Biochemist: The target is an acyl-CoA thioesterase from Gemmatimonadota.

Target sequence: MMPHQVNNLGHVFGGVLLSMVDRAAAVAAMRHSGRPSVTVSIDRVDFKEPIQAGELVTCTAQVNFVGRTSMEVGVRVEAENLLSGVKRHTNNCLLTFVAIDNEHRPCPVPRLDTSDADDERRFHEGQRRREVREQLDRELEEAR

Starting binder: MKLLDELILEIEGTEIRAYRFDDDGIAFLMLEVPIGNNIVPMFIQFADPEDDEDGNFFSDEIVEKIAKKFLEEVRKRNQ

Backbone model:
Amino acid sequence: MMPHQVNNLGHVFGGVLLSMVDRAAAVAAMRHSGRPSVTVSIDRVDFKEPIQAGELVTCTAQVNFVGRTSMEVGVRVEAENLLSGVKRHTNNCLLTFVAIDNEHRPCPVPRLDTSDADDERRFHEGQRRREVREQLDRELEEAR
Amino acid sequence: MKLLDELILEIEGTEIRAYRFDDDGIAFLMLEVPIGNNIVPMFIQFADPEDDEDGNFFSDEIVEKIAKKFLEEVRKRNQ
């Protein structure tokens, strides 16, 4: 019987990888908003190389910028082979979450950081990171 | 999702908080590392939950080892 999370070749199914990424991002979004959140989009999902059974998956999630009810969360994904100890950067993902209230309606989220000096810069950097991510979708060989 | 435990680690003068979670039977670890004025969260789990045979992957020793690797990686994250 096949494990629920791997196929016959020992590769983790793409849907399983997306759920790991979504889980990490959802925690980051919830910690920022103090509210439950729903995933509304996943951008730049680019798992070109399979992650396999016997590997440890590390997802580093950070809220990049926010709108009124939405949050963009960046997730860096790495895989470590437990037998060899070799670690590799597999991809970055970008997810959008919307905070919801008790009636499951979108609700406002706190701003990122209370520093007025950096508010505009941070939003522009998040927006620019999204633009650069689209460009980098075509070339992803710098991970070591 | 259920918080199981919290650890506070001190590694090379840096305080790192570690949290063990269970989400529908899947255990994972979250580390919070202070970098300047920011906290950087890192989430770690097995690619295949069956590789955590004893449910002991997140022993204090393993958590400390992972925290050290994360701190080193964050410190190197500059061009």

Structural biologist: Every structure and change in binding here is predicted by computer, not measured.

Biochemist: What do M42Q and Q45M do?

Structural biologist: The modelled interaction gets stronger, and this becomes the parent sequence. The starting binder has no reliable placement, but now its fourth strand lies along a target strand. Gln42 hydrogen-bonds to the target's Thr60, while Met45 pairs backbones with Val57 and touches its side chain and Met20. Methionine plausibly suits that greasy patch, though either change could be responsible.

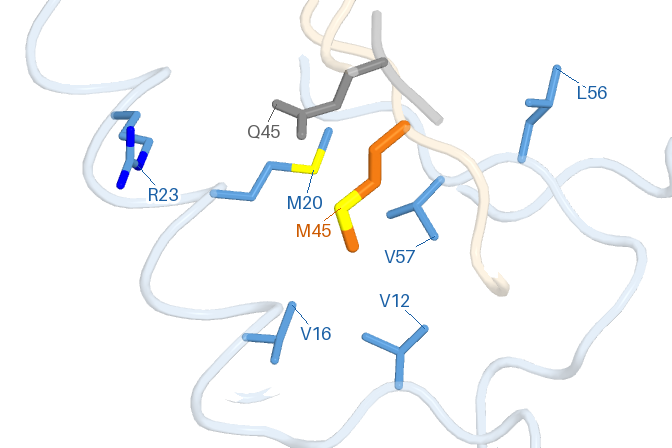
Q45M near the target's Val16, Met20 and Val57, with the old side chain gray, the new one orange and target residues blue. Only one of the repeated predictions is pictured each time, with dashes for its possible hydrogen bonds; some don't hold up in repeat predictions, and the text doesn't count them.

Biochemist: And P41R with F43H, on that strand?

Structural biologist: Computed binding drops sharply, and the model cannot place the binder with confidence. In the parent, Pro41 rests on the target's Ala28 and Phe43 on Ala24 and Val27, with backbone bonds to Ala61 and Cys59. More polar side chains probably fit this hydrophobic surface poorly.

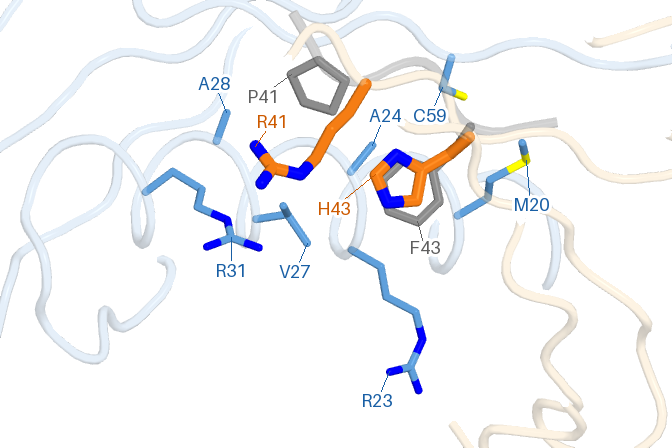
F43H and P41R beside the target's Ala24, Val27 and Ala28.

Biochemist: What about P41K alone?

Structural biologist: Predicted binding is about level, so the parent stays. The binder docks differently, with Lys41 against the target's Thr58 instead of Ala28 and Ala61. This says little about how lysine would fit proline's original site.

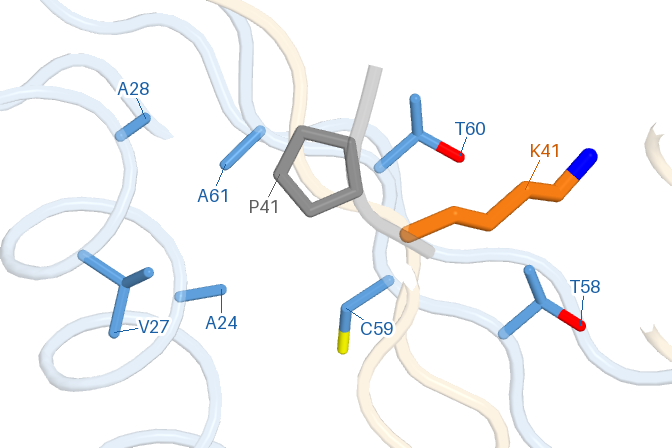
P41K with the target's Ala28, Thr58 and Ala61.

Biochemist: How do I39T and F46L fare?

Structural biologist: The calculation disfavors them. Binder position 39 has no consistent contact either way. Phe46 lies on the target's Leu56 and Leu82, whereas Leu46 touches Gly54, and the binder's Asp51 loses its hold on Gly54 and Leu82. The ring may cover those leucines better.

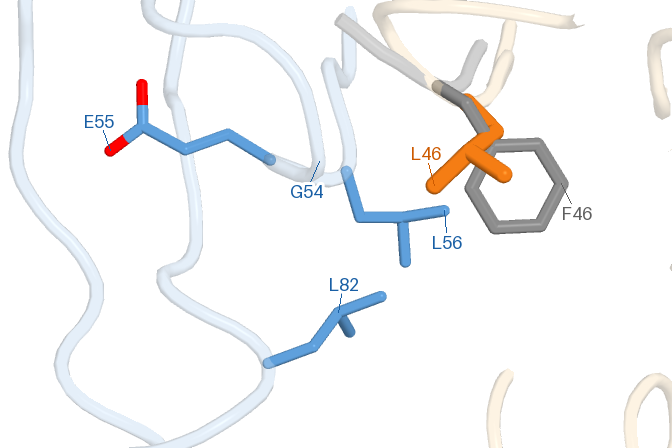
F46L near the target's Gly54, Leu56 and Leu82.

Biochemist: What happens with F43L?

Structural biologist: It is predicted to boost binding and is carried forward. Leu43 keeps the backbone bond to the target's Cys59 but contacts Met20 instead of Ala24 and Val27. The binder shifts, losing some contacts around the target's Ala53 to Glu55 and gaining others, including a hydrogen bond from its Asn37 to Asp113. A smaller hydrophobic side chain may let the strand settle better.

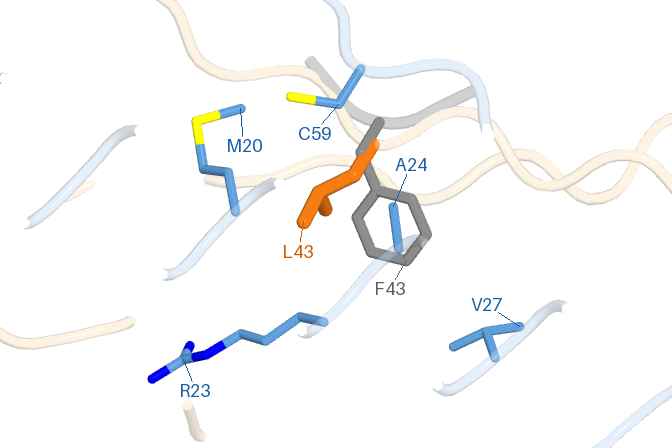
F43L among the target's Met20, Ala24, Val27 and Cys59.

Biochemist: And the loop changes G25L and D51V?

Structural biologist: The modelled interaction gets much weaker, with no dependable docking. The binder's Gly25 has no consistent contact and Asp51 only grazes the target's Pro3, so contacts don't explain it. The loops may need glycine's flexibility or a polar residue at 51.

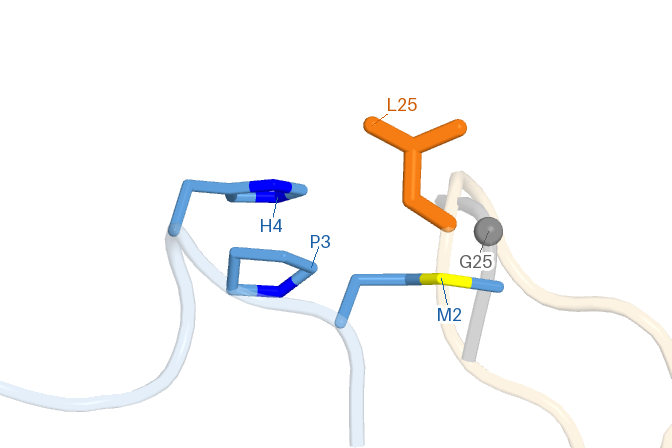
G25L near the target's Met2, Pro3 and His4.

Biochemist: What do P41D and M45Q give?

Structural biologist: Computed binding goes down. Pro41 gives up the target's Val27, Ala28 and Ala61, and Asp41 hydrogen-bonds to Thr60. Met45 gives up Val16, Met20 and Val57, and Gln45 touches Leu56. Both backbone pairings disappear as the binder shifts, suggesting that these sites prefer nonpolar side chains.

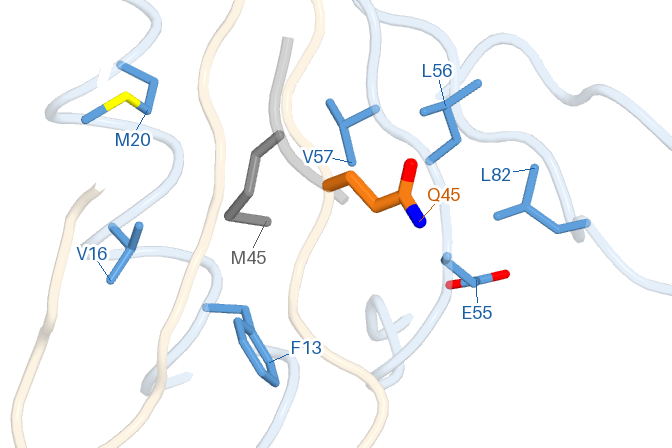
M45Q with the target's Val16, Met20, Leu56 and Val57.

Biochemist: How about F28M with D48E?

Structural biologist: That pair is predicted to diminish binding. Phe28, on the binder's third strand, presses against the target's Met20, which Met28 hardly reaches. Loop position 48 has no regular partner either way, and the binder's Phe57 leaves Leu82. Losing the ring's broad surface is a plausible cause.

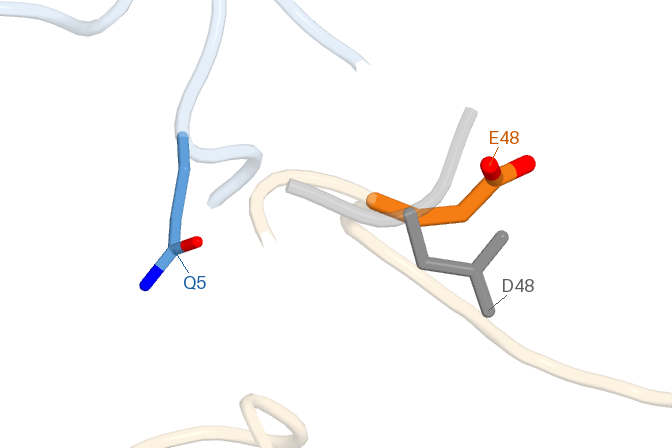
D48E near the target's Gln5.

Biochemist: Suppose P41K comes with D51L?

Structural biologist: The calculation strongly disfavors this, and finds no convincing placement. Pro41's contacts with the target's Val27, Ala28 and Ala61 are at stake, while Asp51 just brushes Pro3. Lysine alone was tolerated in an earlier parent, so suspicion also falls on the aliphatic residue at 51.

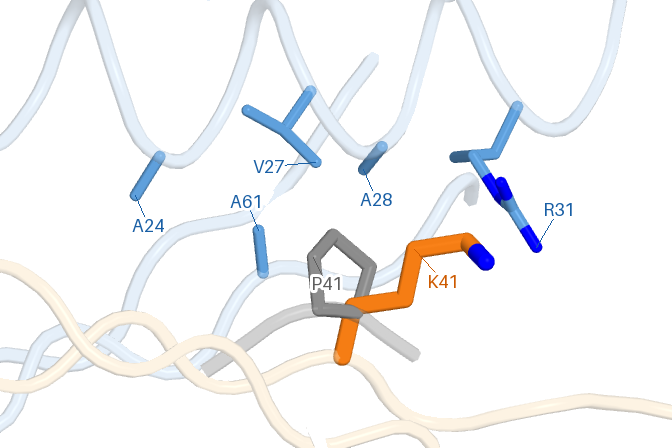
P41K beside the target's Val27, Ala28 and Ala61.

Biochemist: What about I44S and M45Y?

Structural biologist: Computed binding hardly moves, and the parent is kept. Tyr45 retains methionine's contacts with the target's Val16, Met20 and Val57, backbone bond included, so an aromatic ring appears to fit. Ser44 keeps isoleucine's contact with Leu56 but loses Thr58. Opposing effects could be cancelling.

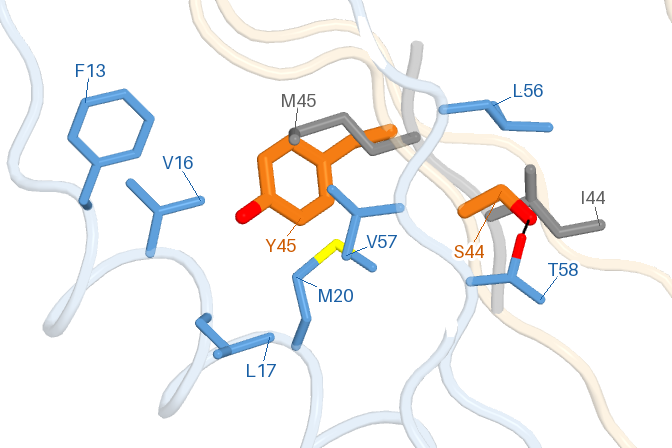
M45Y and I44S with the target's Val16, Met20, Leu56, Val57 and Thr58.

Biochemist: And I66L, in the binder's helix?

Structural biologist: The modelled interaction gets stronger, giving a new parent. Leu66 actually touches the target's Leu56 less than isoleucine does. Elsewhere the binder's Phe70 gains Thr58 and Asn78 hydrogen-bonds to Gln62, while Phe57 and Phe58 lose contacts. The benefit may be indirect, through how the helix sits.

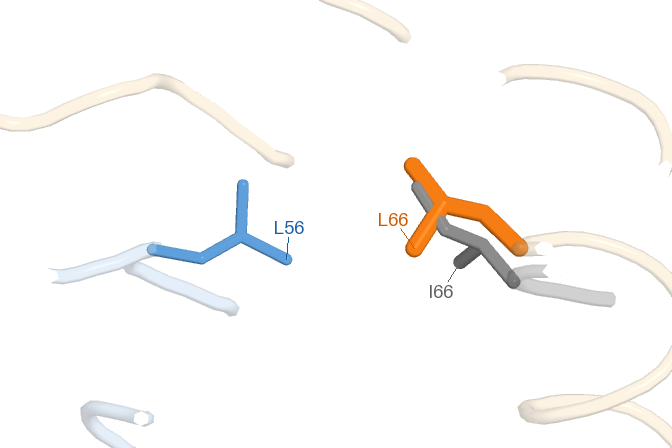
I66L beside the target's Leu56.

Biochemist: What does I39E do?

Structural biologist: Computed binding falls steeply, and the docking becomes uncertain. In this parent, the binder's Ile39 leans on the target's Arg31. Glutamate might seem a natural partner for arginine, but the site may need hydrophobic contact with arginine's long stem, and the target's Asp119 could repel an acid.

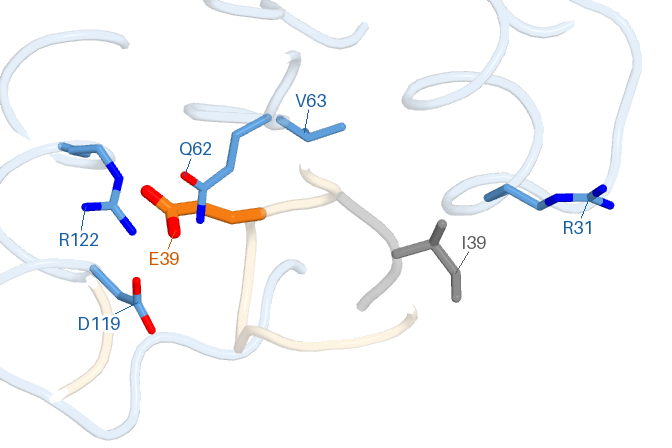
I39E, laid onto the earlier design's pose, near the target's Arg31, Asp119 and Arg122.

Biochemist: How do D24S and D51N compare?

Structural biologist: The modelled interaction is essentially unchanged, so neither is kept. These binder loop positions lose a faint contact with the target's His4 and a contact with Leu82, respectively. One salt bridge forms elsewhere and another breaks. Neither aspartate seems essential.

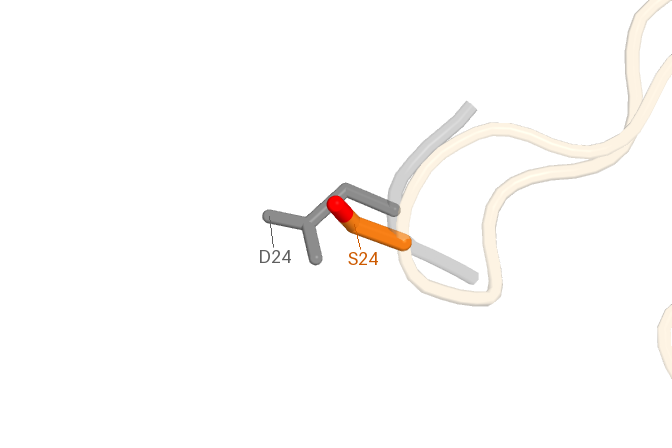
D24S, with the old binder laid onto the new pose and no target residue close enough to draw.

Biochemist: What about M1H, N38S and K69R together?

Structural biologist: They are favored by the calculation, and all three enter the parent. His1 loses methionine's contact with the target's Arg23, but the binder's Phe21 and Asp23 engage it instead, the latter through a salt bridge. Ser38 lightly touches His32 and Leu112, where asparagine had no partner. Arg69, like lysine, pairs with the target's Glu80 while sitting near the like-charged Lys87. No single change can take the credit.

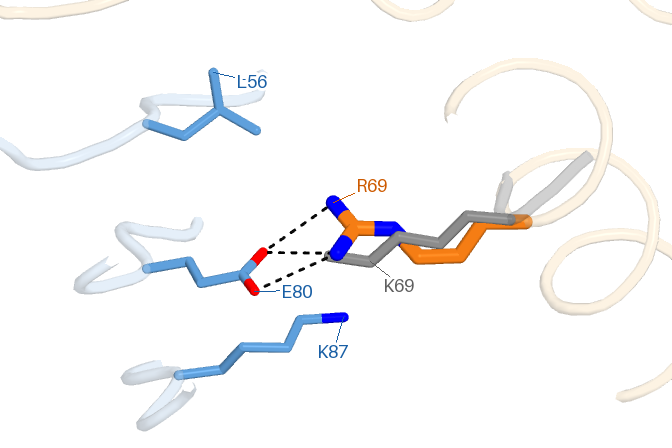
K69R with the target's Glu80 and Lys87.

Biochemist: And P41A with L43I?

Structural biologist: Computed binding goes up, and both are carried forward. Ala41 touches less than proline but keeps the target's Val27 and the backbone bond to Ala61. Ile43 adds side-chain contacts with Ala24 and Cys59 to leucine's Met20 and Arg23. Isoleucine suits strands, and alanine restores the backbone NH that proline lacks, so either could help.

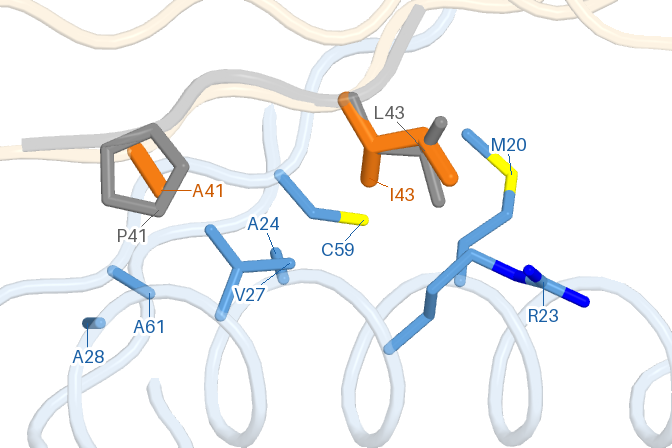
L43I and P41A among the target's Met20, Ala24, Val27, Cys59 and Ala61.

Biochemist: What comes of F21A, G25A and F46I?

Structural biologist: The modelled interaction gets far weaker. Ala21 loses phenylalanine's contact with the target's Arg23, and the salt bridge there goes too. Phe46 spans the target's Gly54, Glu55, Leu56 and Leu82, but Ile46 keeps only Leu82, and the binder's Ala47 loses its backbone bond to Glu55. Position 25 has no lasting contact either way. The missing rings are likely culprits, though losing glycine may matter.

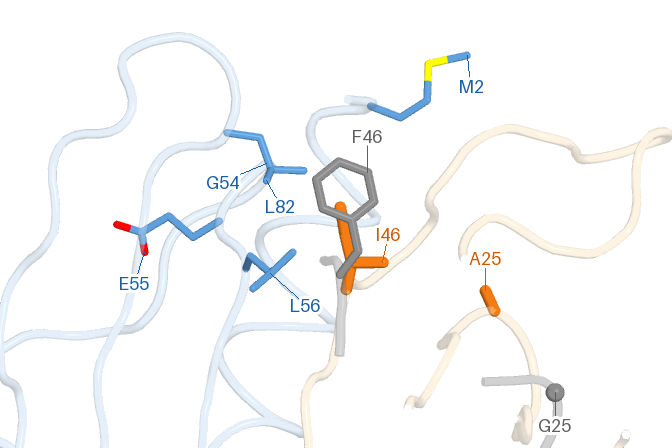
F46I and G25A with the target's Gly54, Glu55, Leu56 and Leu82.

Biochemist: And D51Y with F57Y?

Structural biologist: Predicted binding stays about the same, and the parent stands. Binder position 51 has no consistent contact before or after. Tyr57 trades phenylalanine's contacts with the target's Leu56 and Leu82 for a glancing one with its Met1, so that loop contact seems dispensable.

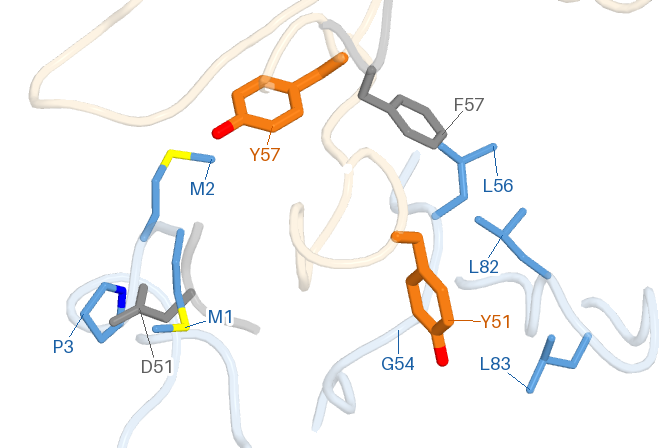
F57Y and D51Y near the target's Met1, Leu56 and Leu82.

Biochemist: Which design comes out best overall?

Structural biologist: The one carrying M1H, N38S, P41A, M42Q, F43I, Q45M, I66L and K69R. Its interface is confidently modelled, and its predicted binding is far stronger than the starting binder's.

Final sequence: HKLLDELILEIEGTEIRAYRFDDDGIAFLMLEVPIGNSIVAQIIMFADPEDDEDGNFFSDEIVEKLAKRFLEEVRKRNQ

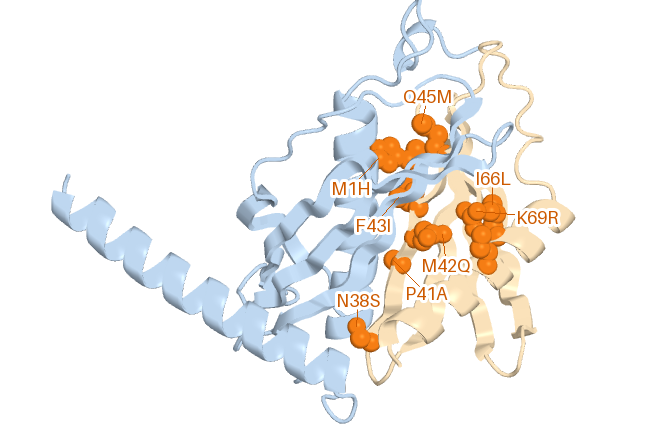
The final complex, with the target pale blue, the binder pale orange and side chains that differ from the start as orange spheres.

Biochemist: So what does this target want from a binder?

Structural biologist: The predictions favor a strand whose positions 41, 43, 45 and 47 pair backbones with the target's Ala61, Cys59, Val57 and Glu55. The side chains facing the target's helix are best nonpolar: isoleucine at 39 against Arg31, something small at 41 by Val27, isoleucine or leucine at 43, and methionine or perhaps tyrosine at 45 over Val16 and Met20. On the strand's other face, Gln42 offers a hydrogen bond to Thr60 and Phe46 covers Leu56 and Leu82.

Around that core, the favored design has rings at 21 and 28 against the target's Arg23 and Met20, leucine at 66, and salt bridges from its Asp23, Glu32, Arg69 and Glu73 to the target's Arg23, Arg31, Glu80 and Lys87.

The calculations argue most clearly against glutamate at 39. With less certainty, because these changes came in combinations, they advise against charge at 41, polar replacements at 43 or 45, removing the rings at 21, 28 or 46, replacing Gly25, and valine or leucine at 51.